# Design review: a minibinder for an SH2 domain-containing protein

The starting design was a 77-residue minibinder with three helices and a short strand, modelled against an SH2 domain-containing protein from Cyprinoidei.

Target sequence: MVLFFYTKDLDPQWYMGQISREEAKVSLRRVNKDGTFLVRDSSTGCTEQPYTLMVLHQQRVYNIQIRFLGNKGGYSLGSGLNGIENFSSVMDMIMHHYKTPLLLIDGIQRGGRPQRQCCLTHPAPSWPT

Starting binder sequence: QNFLFDPEEEEALEELEKLMKKAEKEGFKEKEPEKYSEIKKFIKTLRESGQMSDEDLEMVKMFQEFLKAYYKKIKAQ

Co-folded model of the target and the binder:
């Protein structure tokens, strides 16, 4: 008998599990509001990058890997642009960014602004449309 | 190894980096300094941020095609 570990730090309202990037984009675009988001399993298949945070902002879908830095390091977003905020759980990370804007970085600047700020607003999987 | 991007994104960015190295060996930095700087900054921004929008991925592919065309052009001379 194989025991499954179910983590309580992943909320079905925003966690979609194992879905494709394209299916996830459809979910975000149905809601189509700035800050619409979801978390999915990463396609990397590695324990250091277990999830991807996807955020819709100004008609663009951003993909940010959620890194697991070990038991002592917790979870961090992307390359750690701010470098300071590690979270003990993905739940804590999501709750934090409801109130504290994510820094969204475009490779090419738009309209003279090098970066965007966006709080998480609408959990795409559960949002009525 | 840090996987900041999903496999499709990482493969595309790695290909762009390879094309840049190849073009540098053929004098791209000296011959097209503004375009070289533009592409180099773009790559640096993506690698440092660990973020790639769908538009960024399209831009990666556009820069790949630009460098492939550039290489064909200098080989024809």
């Amino acid at each position: 008998m194989v025991l499954f570990f179910y983590t309580k730090d992943l909320d079905p309202q925003w966690y979609m599990g194992q879905i494709s990037r394209e299916e996830a984009k459809v979910s975000l675009r149905r809601v189509n509001k700035d800050g619409t988001f979801l978390v999915r399993d990463s396609s990397t298949g590695c324990t250091e990058q277990p999830y991807t945070l996807m955020v819709l902002h100004q008609q663009r879908v951003y993909n940010i890997q959620i890194r697991f830095l070990g038991n002592k390091g917790g979870y961090s977003l992307g390359s750690g642009l701010n470098g300071i905020e590690n979270f003990s759980s993905v739940m804590d990370m999501i709750m934090h960014h409801y109130k504290t804007p994510l820094l969204l970085i475009d490779g090419i600047q738009r309209g003279g602004r090098p970066q965007r700020q966006c709080c998480l607003t609408h959990p795409a999987p559960s949002w009525p449309t | 190894q840090n996987f900041l991007f999903d496999p499709e994104e990482e493969e595309a960015l790695e290909e762009l980096e390879k094309l840049m190295k190849k073009a540098e060996k053929e004098g791209f930095k000296e011959k097209e300094p503004e375009k070289y700087s533009e592409i180099k900054k773009f790559i640096k921004t993506l690698r440092e941020s660990g973020q790639m929008s769908d538009e960024d991925l399209e831009m990666v592919k556009m820069f790949q095609e630009f460098l492939k065309a550039y290489y064909k052009k200098i080989k024809a001379q």

The binder's strand, Gln51 to Ser53, lay along target Tyr62 to Ile64, with Gln51 also reaching target Leu103 to Ile105. On one side, the binder's N-terminal loop and first helix met target Arg21 and the loop from Ser43 to Gln49. On the other, its second and third helices covered target Gly107 and Ile108.

Every structure and binding outcome here was computed, and nothing was measured. Each mutant was compared with the reference, meaning the best design up to that point.

## 1. Ser53Phe

Binder Ser53, in the short strand, rested against target Tyr62. With phenylalanine there, predicted affinity was lower, and the change was dropped. The mutant could not be placed reliably on the target, so its contacts were unknown. A large ring may have been hard to fit where the chains ran so close together.

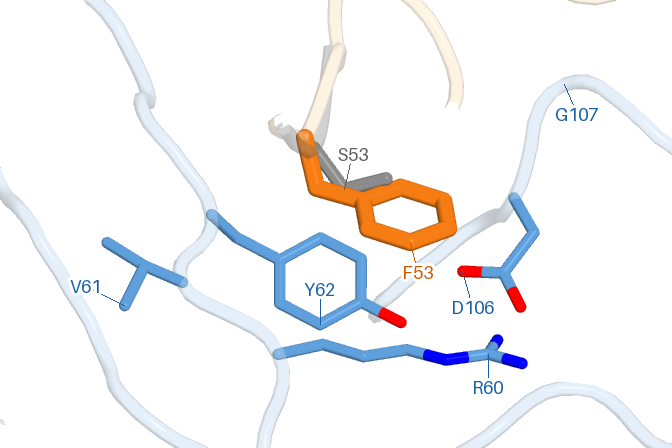
Ser53Phe is shown near target Arg60, Tyr62 and Asp106, with the old side chain gray, the new one orange and target residues blue. In every panel, a dashed line is a polar contact in that particular model; the text goes by what most predictions agree on, which may be fewer bonds.

## 2. Phe3Asn

In the binder's N-terminal loop, Phe3 lay against target Cys46 and Gln49, and its backbone hydrogen-bonded to the latter. Predicted affinity was essentially unchanged with asparagine, so the starting design remained the reference. Asn3 kept the backbone bond without the packing, suggesting that the ring added little in this arrangement of the loop.

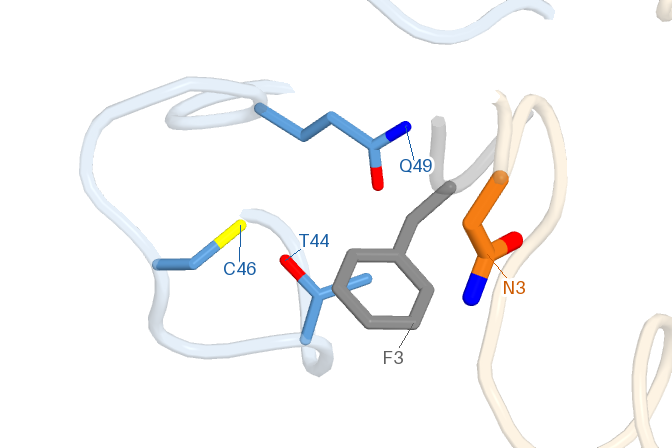
Phe3Asn is shown with target Thr44, Cys46 and Gln49.

## 3. Gln1Ser + Asp56Ser + Met62Glu

Binder Asp56, in the third helix, hydrogen-bonded to the backbone of target Gly107 but sat near the like charge of target Asp106. Binder Gln1 and Met62 had no steady partners on the target. This mutant had higher predicted affinity and became the reference.

Ser56 kept the Gly107 bond and added one to Asp106, while Ser1 and Glu62 made no lasting contact. Binder Phe3 gained packing against target Glu48 and Arg67, and binder Leu4 also reached Arg67. Relief of charge repulsion was a plausible cause, though this mutant could not separate the three changes.

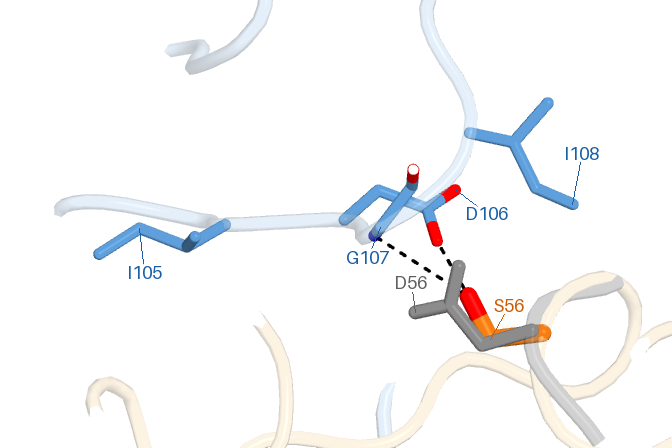
Asp56Ser is shown beside target Ile105, Asp106, Gly107 and Ile108.

## 4. Lys22Glu

Lys22, in the binder's first helix, had no persistent contact with the target. Reversing its charge gave higher predicted affinity, and the change was carried forward.

The new glutamate found no partner either. Elsewhere, binder Leu46, Ser53 and Ser56 settled against target Asp106, and Ser56 lost its hydrogen bonds to target Asp106 and Gly107. No direct contact explained the gain, which may have reflected overall charge or an effect on the binder's fold.

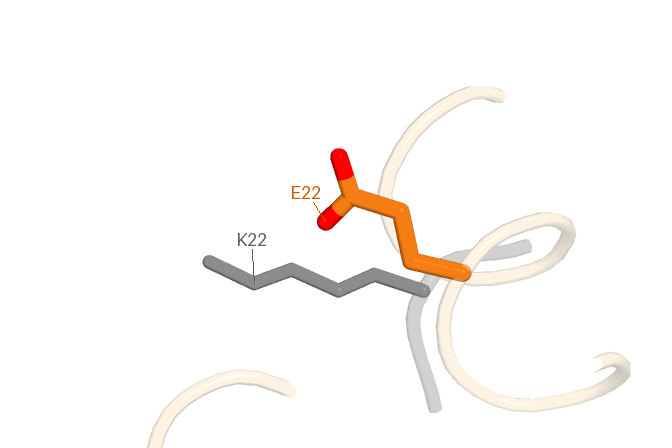
Lys22Glu is shown with no target residue near enough to draw.

## 5. Asp6Ala

Binder Asp6, just before the first helix, formed salt bridges with target Arg21 and Arg40 and a hydrogen bond with target Asn63. Predicted affinity was far lower with alanine, and Asp6 stayed.

Ala6 only grazed the target, and binder Glu9 also lost its bond to Asn63. The likely cost was the removal of a carboxylate that had balanced a strongly positive site.

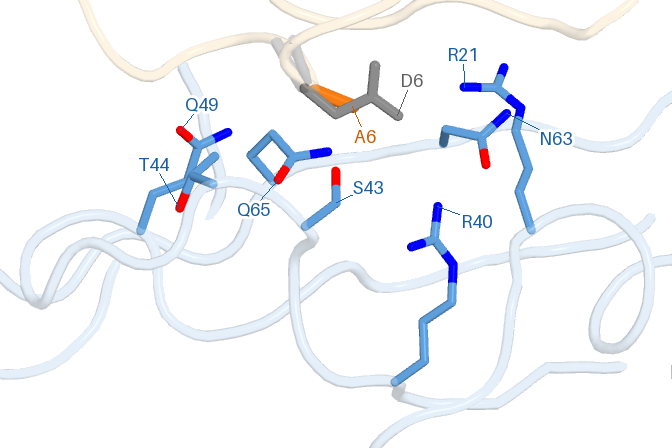
Asp6Ala is shown among target residues including Arg21, Arg40 and Asn63.

## 6. Met52Leu

Met52, in the middle of the binder's strand, paired backbone to backbone with target Asn63. Leucine left predicted affinity far lower and was not kept.

The pairing survived, but binder Phe3 came away from target Glu48, Gln49 and Arg67. Local contacts did not account for so large a loss. Possibly the unbranched methionine supported the binder's own packing and so helped position the N-terminal loop.

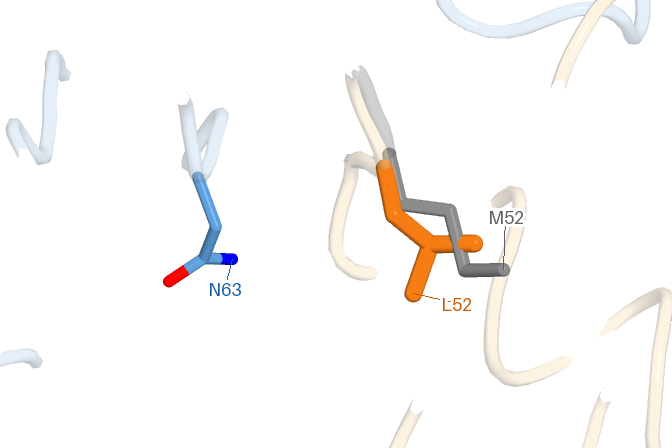
Met52Leu is shown next to target Asn63.

## 7. Leu4Gln

Binder Leu4, in the N-terminal loop, nestled against target Arg67, Gly78 and Ser79. The glutamine mutant came out lower in predicted affinity, leaving the reference as it was.

Gln4 hydrogen-bonded to Ser79 but gave up the packing, and binder Phe3 lost touch with target Glu48 and Arg67. In this pose, a polar bond apparently could not replace the nonpolar contact that steadied the loop.

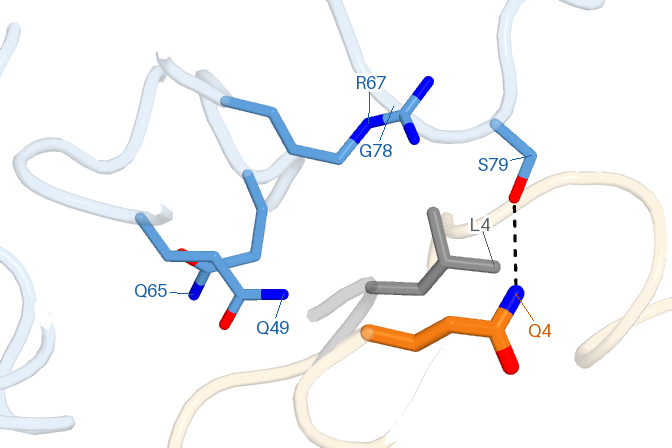
Leu4Gln is shown with target residues including Arg67, Gly78 and Ser79.

## 8. Pro7His

At the start of the binder's first helix, Pro7 sat against target Ser43 and Thr44. Histidine lowered predicted affinity, so proline was retained.

His7 made only a backbone hydrogen bond to Ser43, and neighbouring binder Asp6 lost its bond to target Asn63. Proline's rigid ring probably both fitted the target loop and helped orient the residues before it.

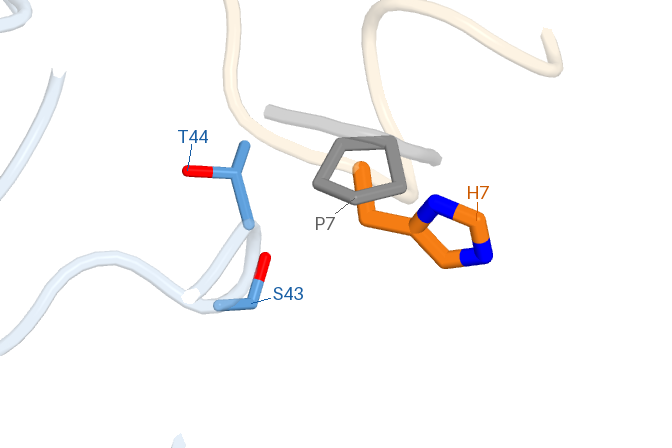
Pro7His is shown beside target Ser43 and Thr44.

## 9. Phe3Met

By this stage, binder Phe3 contacted target Cys46, Glu48, Gln49 and Arg67. Predicted affinity fell with methionine, and the change was set aside.

Met3 merely brushed Gln49 and Arg67. A flexible chain seemed a poor substitute for a flat ring, which now covered a broader surface than it had when asparagine was tolerated.

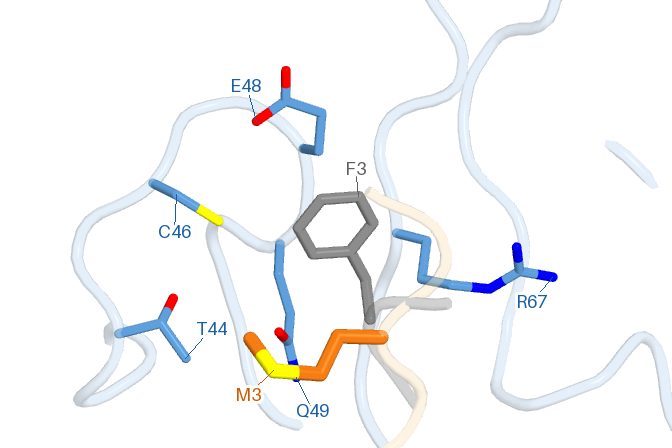
Phe3Met is shown with target Thr44, Cys46, Glu48, Gln49 and Arg67.

## 10. Phe3His + Phe5Asn + Gln51Phe

Binder Phe3 occupied the same patch, and the backbone of binder Phe5 bonded to target Gln49. In the binder's strand, Gln51 lay against target Ile64, Leu104 and Ile105 while hydrogen-bonding to the backbone of target Leu103 and Ile105. Together the changes gave far lower predicted affinity, and none was kept.

Phe51 preserved the packing but could not make those bonds. His3 made only backbone bonds, to target Gln49 and Gln65, Asn5 had faint contacts, and binder Leu4 lost its packing. Either the strand or the loop changes, or both, could have been responsible.

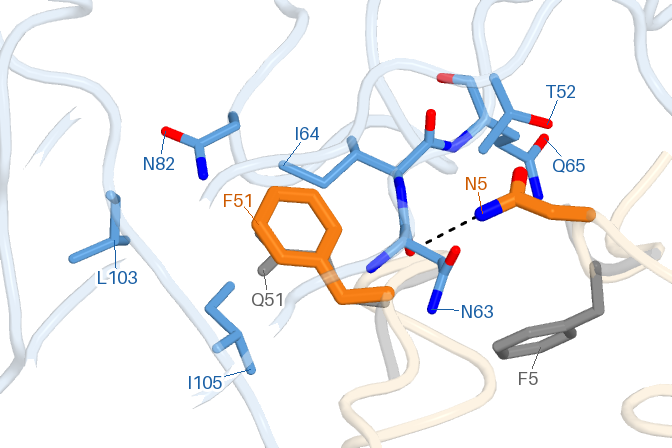
Gln51Phe and Phe5Asn are shown with target residues including Asn63, Ile64, Leu103 and Ile105.

## 11. Phe3Leu

Leucine replaced the binder ring that spanned target Cys46, Glu48, Gln49 and Arg67. The result was lower predicted affinity, and Phe3 remained.

Leu3 leaned only on target Glu48, with a backbone bond to Gln49. As with methionine, hydrophobicity alone appeared insufficient, pointing to a role for the ring's breadth in this pose.

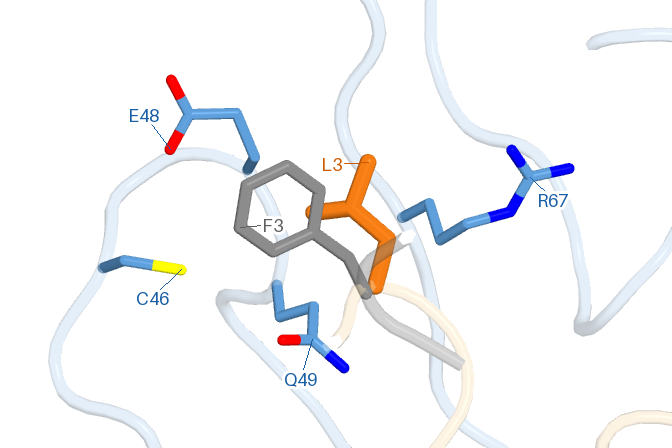
Phe3Leu is shown against target Cys46, Glu48, Gln49 and Arg67.

## 12. Ser56Asp

Binder Ser56 rested on target Asp106, and this change restored the starting aspartate. Predicted affinity was lower, so serine stayed.

Asp56 regained its bond to the backbone of target Gly107, but neither it nor binder Leu46 packed against Asp106. This reversal isolated one change from the third mutant and supported the inference that an acid was unwelcome beside target Asp106.

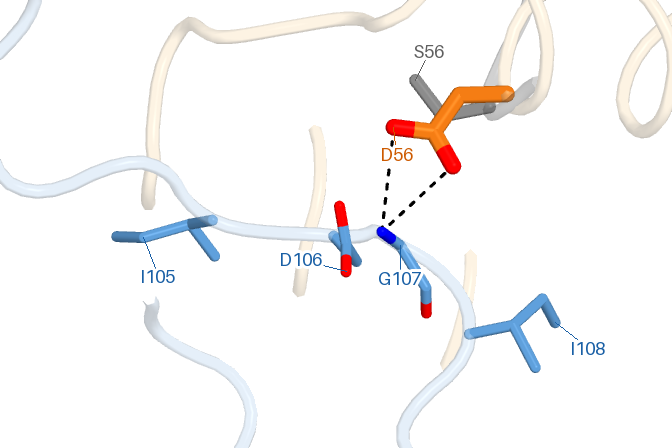
Ser56Asp is shown beside target Ile105, Asp106, Gly107 and Ile108.

## 13. Glu55His

Glu55, in the binder's third helix, formed salt bridges with target Arg60 and Arg110 and also lay near the negative charge of target Asp106. Predicted affinity rose with histidine, making this mutant the reference.

His55 lay against target Arg60 and Ile108. The binder's N-terminal loop also shifted: Asn2 bonded through its backbone to target Arg67, Phe3 left target Cys46 and Glu48 and met Gln65, and Leu4 moved from target Arg67 to Cys46. Less repulsion and added packing may have outweighed the lost salt bridges, though the loop's movement could also have contributed.

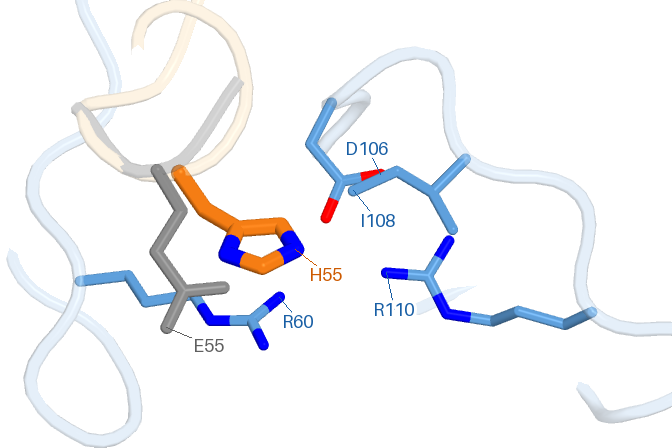
Glu55His is shown with target Arg60, Asp106, Ile108 and Arg110.

## 14. Leu4Asn

Binder Leu4 now touched target Thr44 and Cys46, with a backbone bond to target Gln49. Asparagine left predicted affinity about level and was not adopted.

Asn4 retained the Thr44 contact and the backbone bond, while binder Asp54 gained a salt bridge to target Lys25. Leucine seemed to matter less here than at its earlier site, where glutamine had been costly.

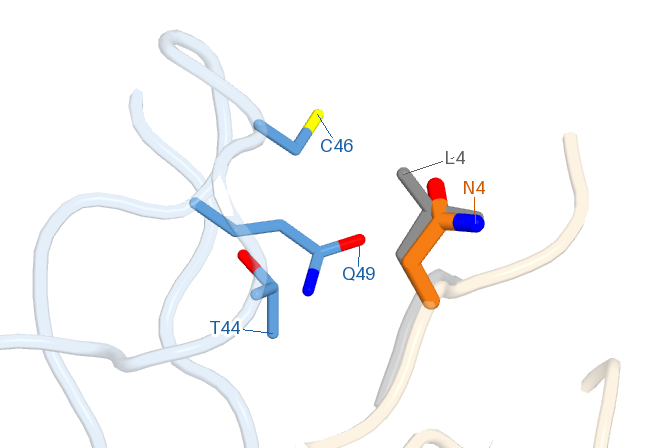
Leu4Asn is shown near target Thr44, Cys46 and Gln49.

## 15. Glu8Ala + Gly50Arg + Gln51Glu

Binder Glu8, in the first helix, formed a salt bridge with target Arg21 close to target Glu22. Binder Gly50 paired with the backbone of target Gln65, and binder Gln51 bonded to the backbone of target Gly78, Leu103 and Ile105. Predicted affinity dropped sharply, and the reference stood.

No dependable bound arrangement emerged. Glutamate lacks the amide's hydrogen-bond donor, arginine may have crowded the backbone pairing, and alanine could form no salt bridge, but their separate effects were unknown.

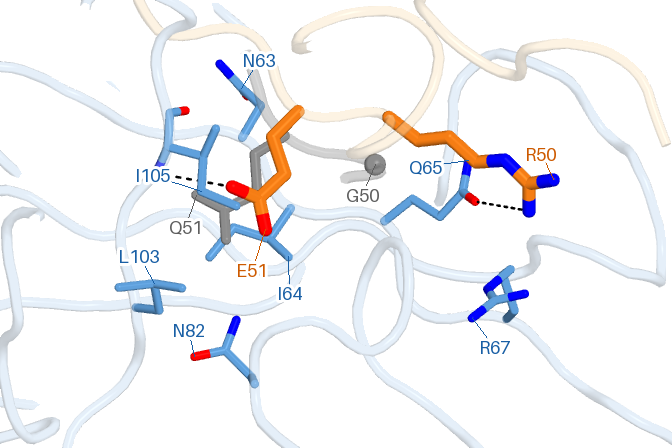
Gln51Glu and Gly50Arg are shown with target residues including Ile64, Gln65, Leu103 and Ile105.

## 16. Ser53Asp

Ser53, in the binder's strand, still lay against target Tyr62. Aspartate brought a far lower predicted affinity and was rejected.

Asp53 kept that contact and formed a salt bridge with target Arg60, but it also pressed against target Asp106, and the binder's N-terminal loop lost contacts. Repulsion probably outweighed the new bridge. Taken with the phenylalanine result, this suggested a site suited to a small, neutral residue.

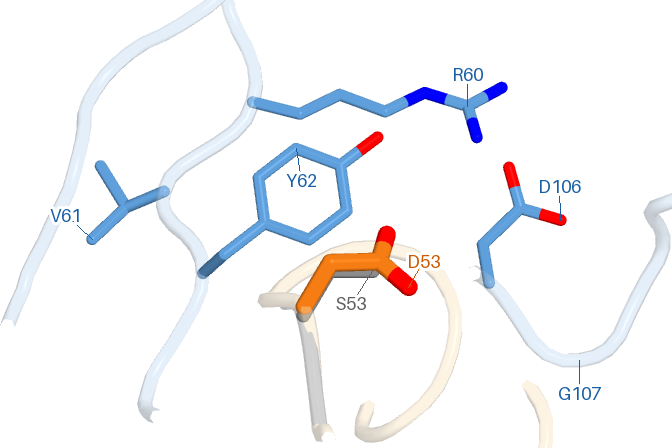
Ser53Asp is shown with target residues including Arg60, Tyr62 and Asp106.

## 17. Phe42Leu + Gly50Ala + Met52Arg

Binder Phe42, in the second helix, covered target Gly107, while binder Gly50 and Met52 paired with the backbone of target Gln65 and Asn63, respectively. Predicted affinity was far lower for this mutant, and its changes were discarded.

Its position on the target was too uncertain to assign contacts. Disturbance around the strand would fit the earlier Met52Leu result, but no single change could be blamed.

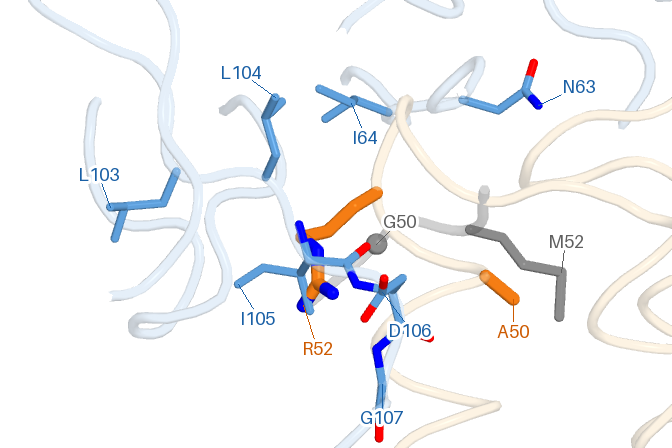
Met52Arg and Gly50Ala are shown with the mutant laid onto the reference's pose, near target Asn63, Ile64 and Leu103 to Gly107.

## The best design and what the predictions favored

The best design carried Gln1Ser + Lys22Glu + Glu55His + Asp56Ser + Met62Glu. Its predicted affinity was far higher than the starting design's, and its interface was modelled with confidence.

Final binder sequence: SNFLFDPEEEEALEELEKLMKEAEKEGFKEKEPEKYSEIKKFIKTLRESGQMSDHSLEMVKEFQEFLKAYYKKIKAQ

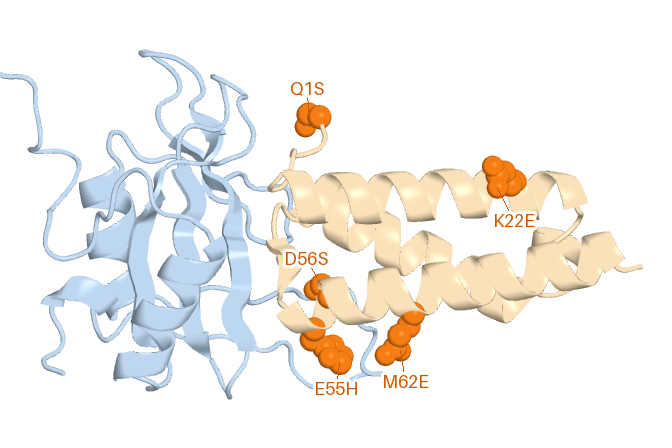
The final complex is shown with the target pale blue, the binder pale orange and side chains that differ from the start as orange spheres.

The predictions favored keeping binder Gly50, Gln51 and Met52, which paired with the target's backbone at Asn63 and Gln65 and offered an amide to the backbone of target Leu103 and Ile105. Every mutant altering this segment had far lower predicted affinity, although only Met52 was changed alone.

Near the binder's N-terminus, they favored an acid at position 6 facing target Arg40, proline at 7, and phenylalanine over aliphatic residues at 3. The value of binder Phe3 and Leu4 seemed to depend on how the loop sat, since each tolerated asparagine in one arrangement. Away from the interface, glutamate was preferred to lysine at binder position 22, for no evident reason.

Around target Asp106, the predictions favored small, neutral serines at binder positions 53 and 56, and histidine at 55 against target Arg60 and Ile108. They argued against a bulky ring at 53 and against an acid at any of these three positions, even one able to form a salt bridge with target Arg60.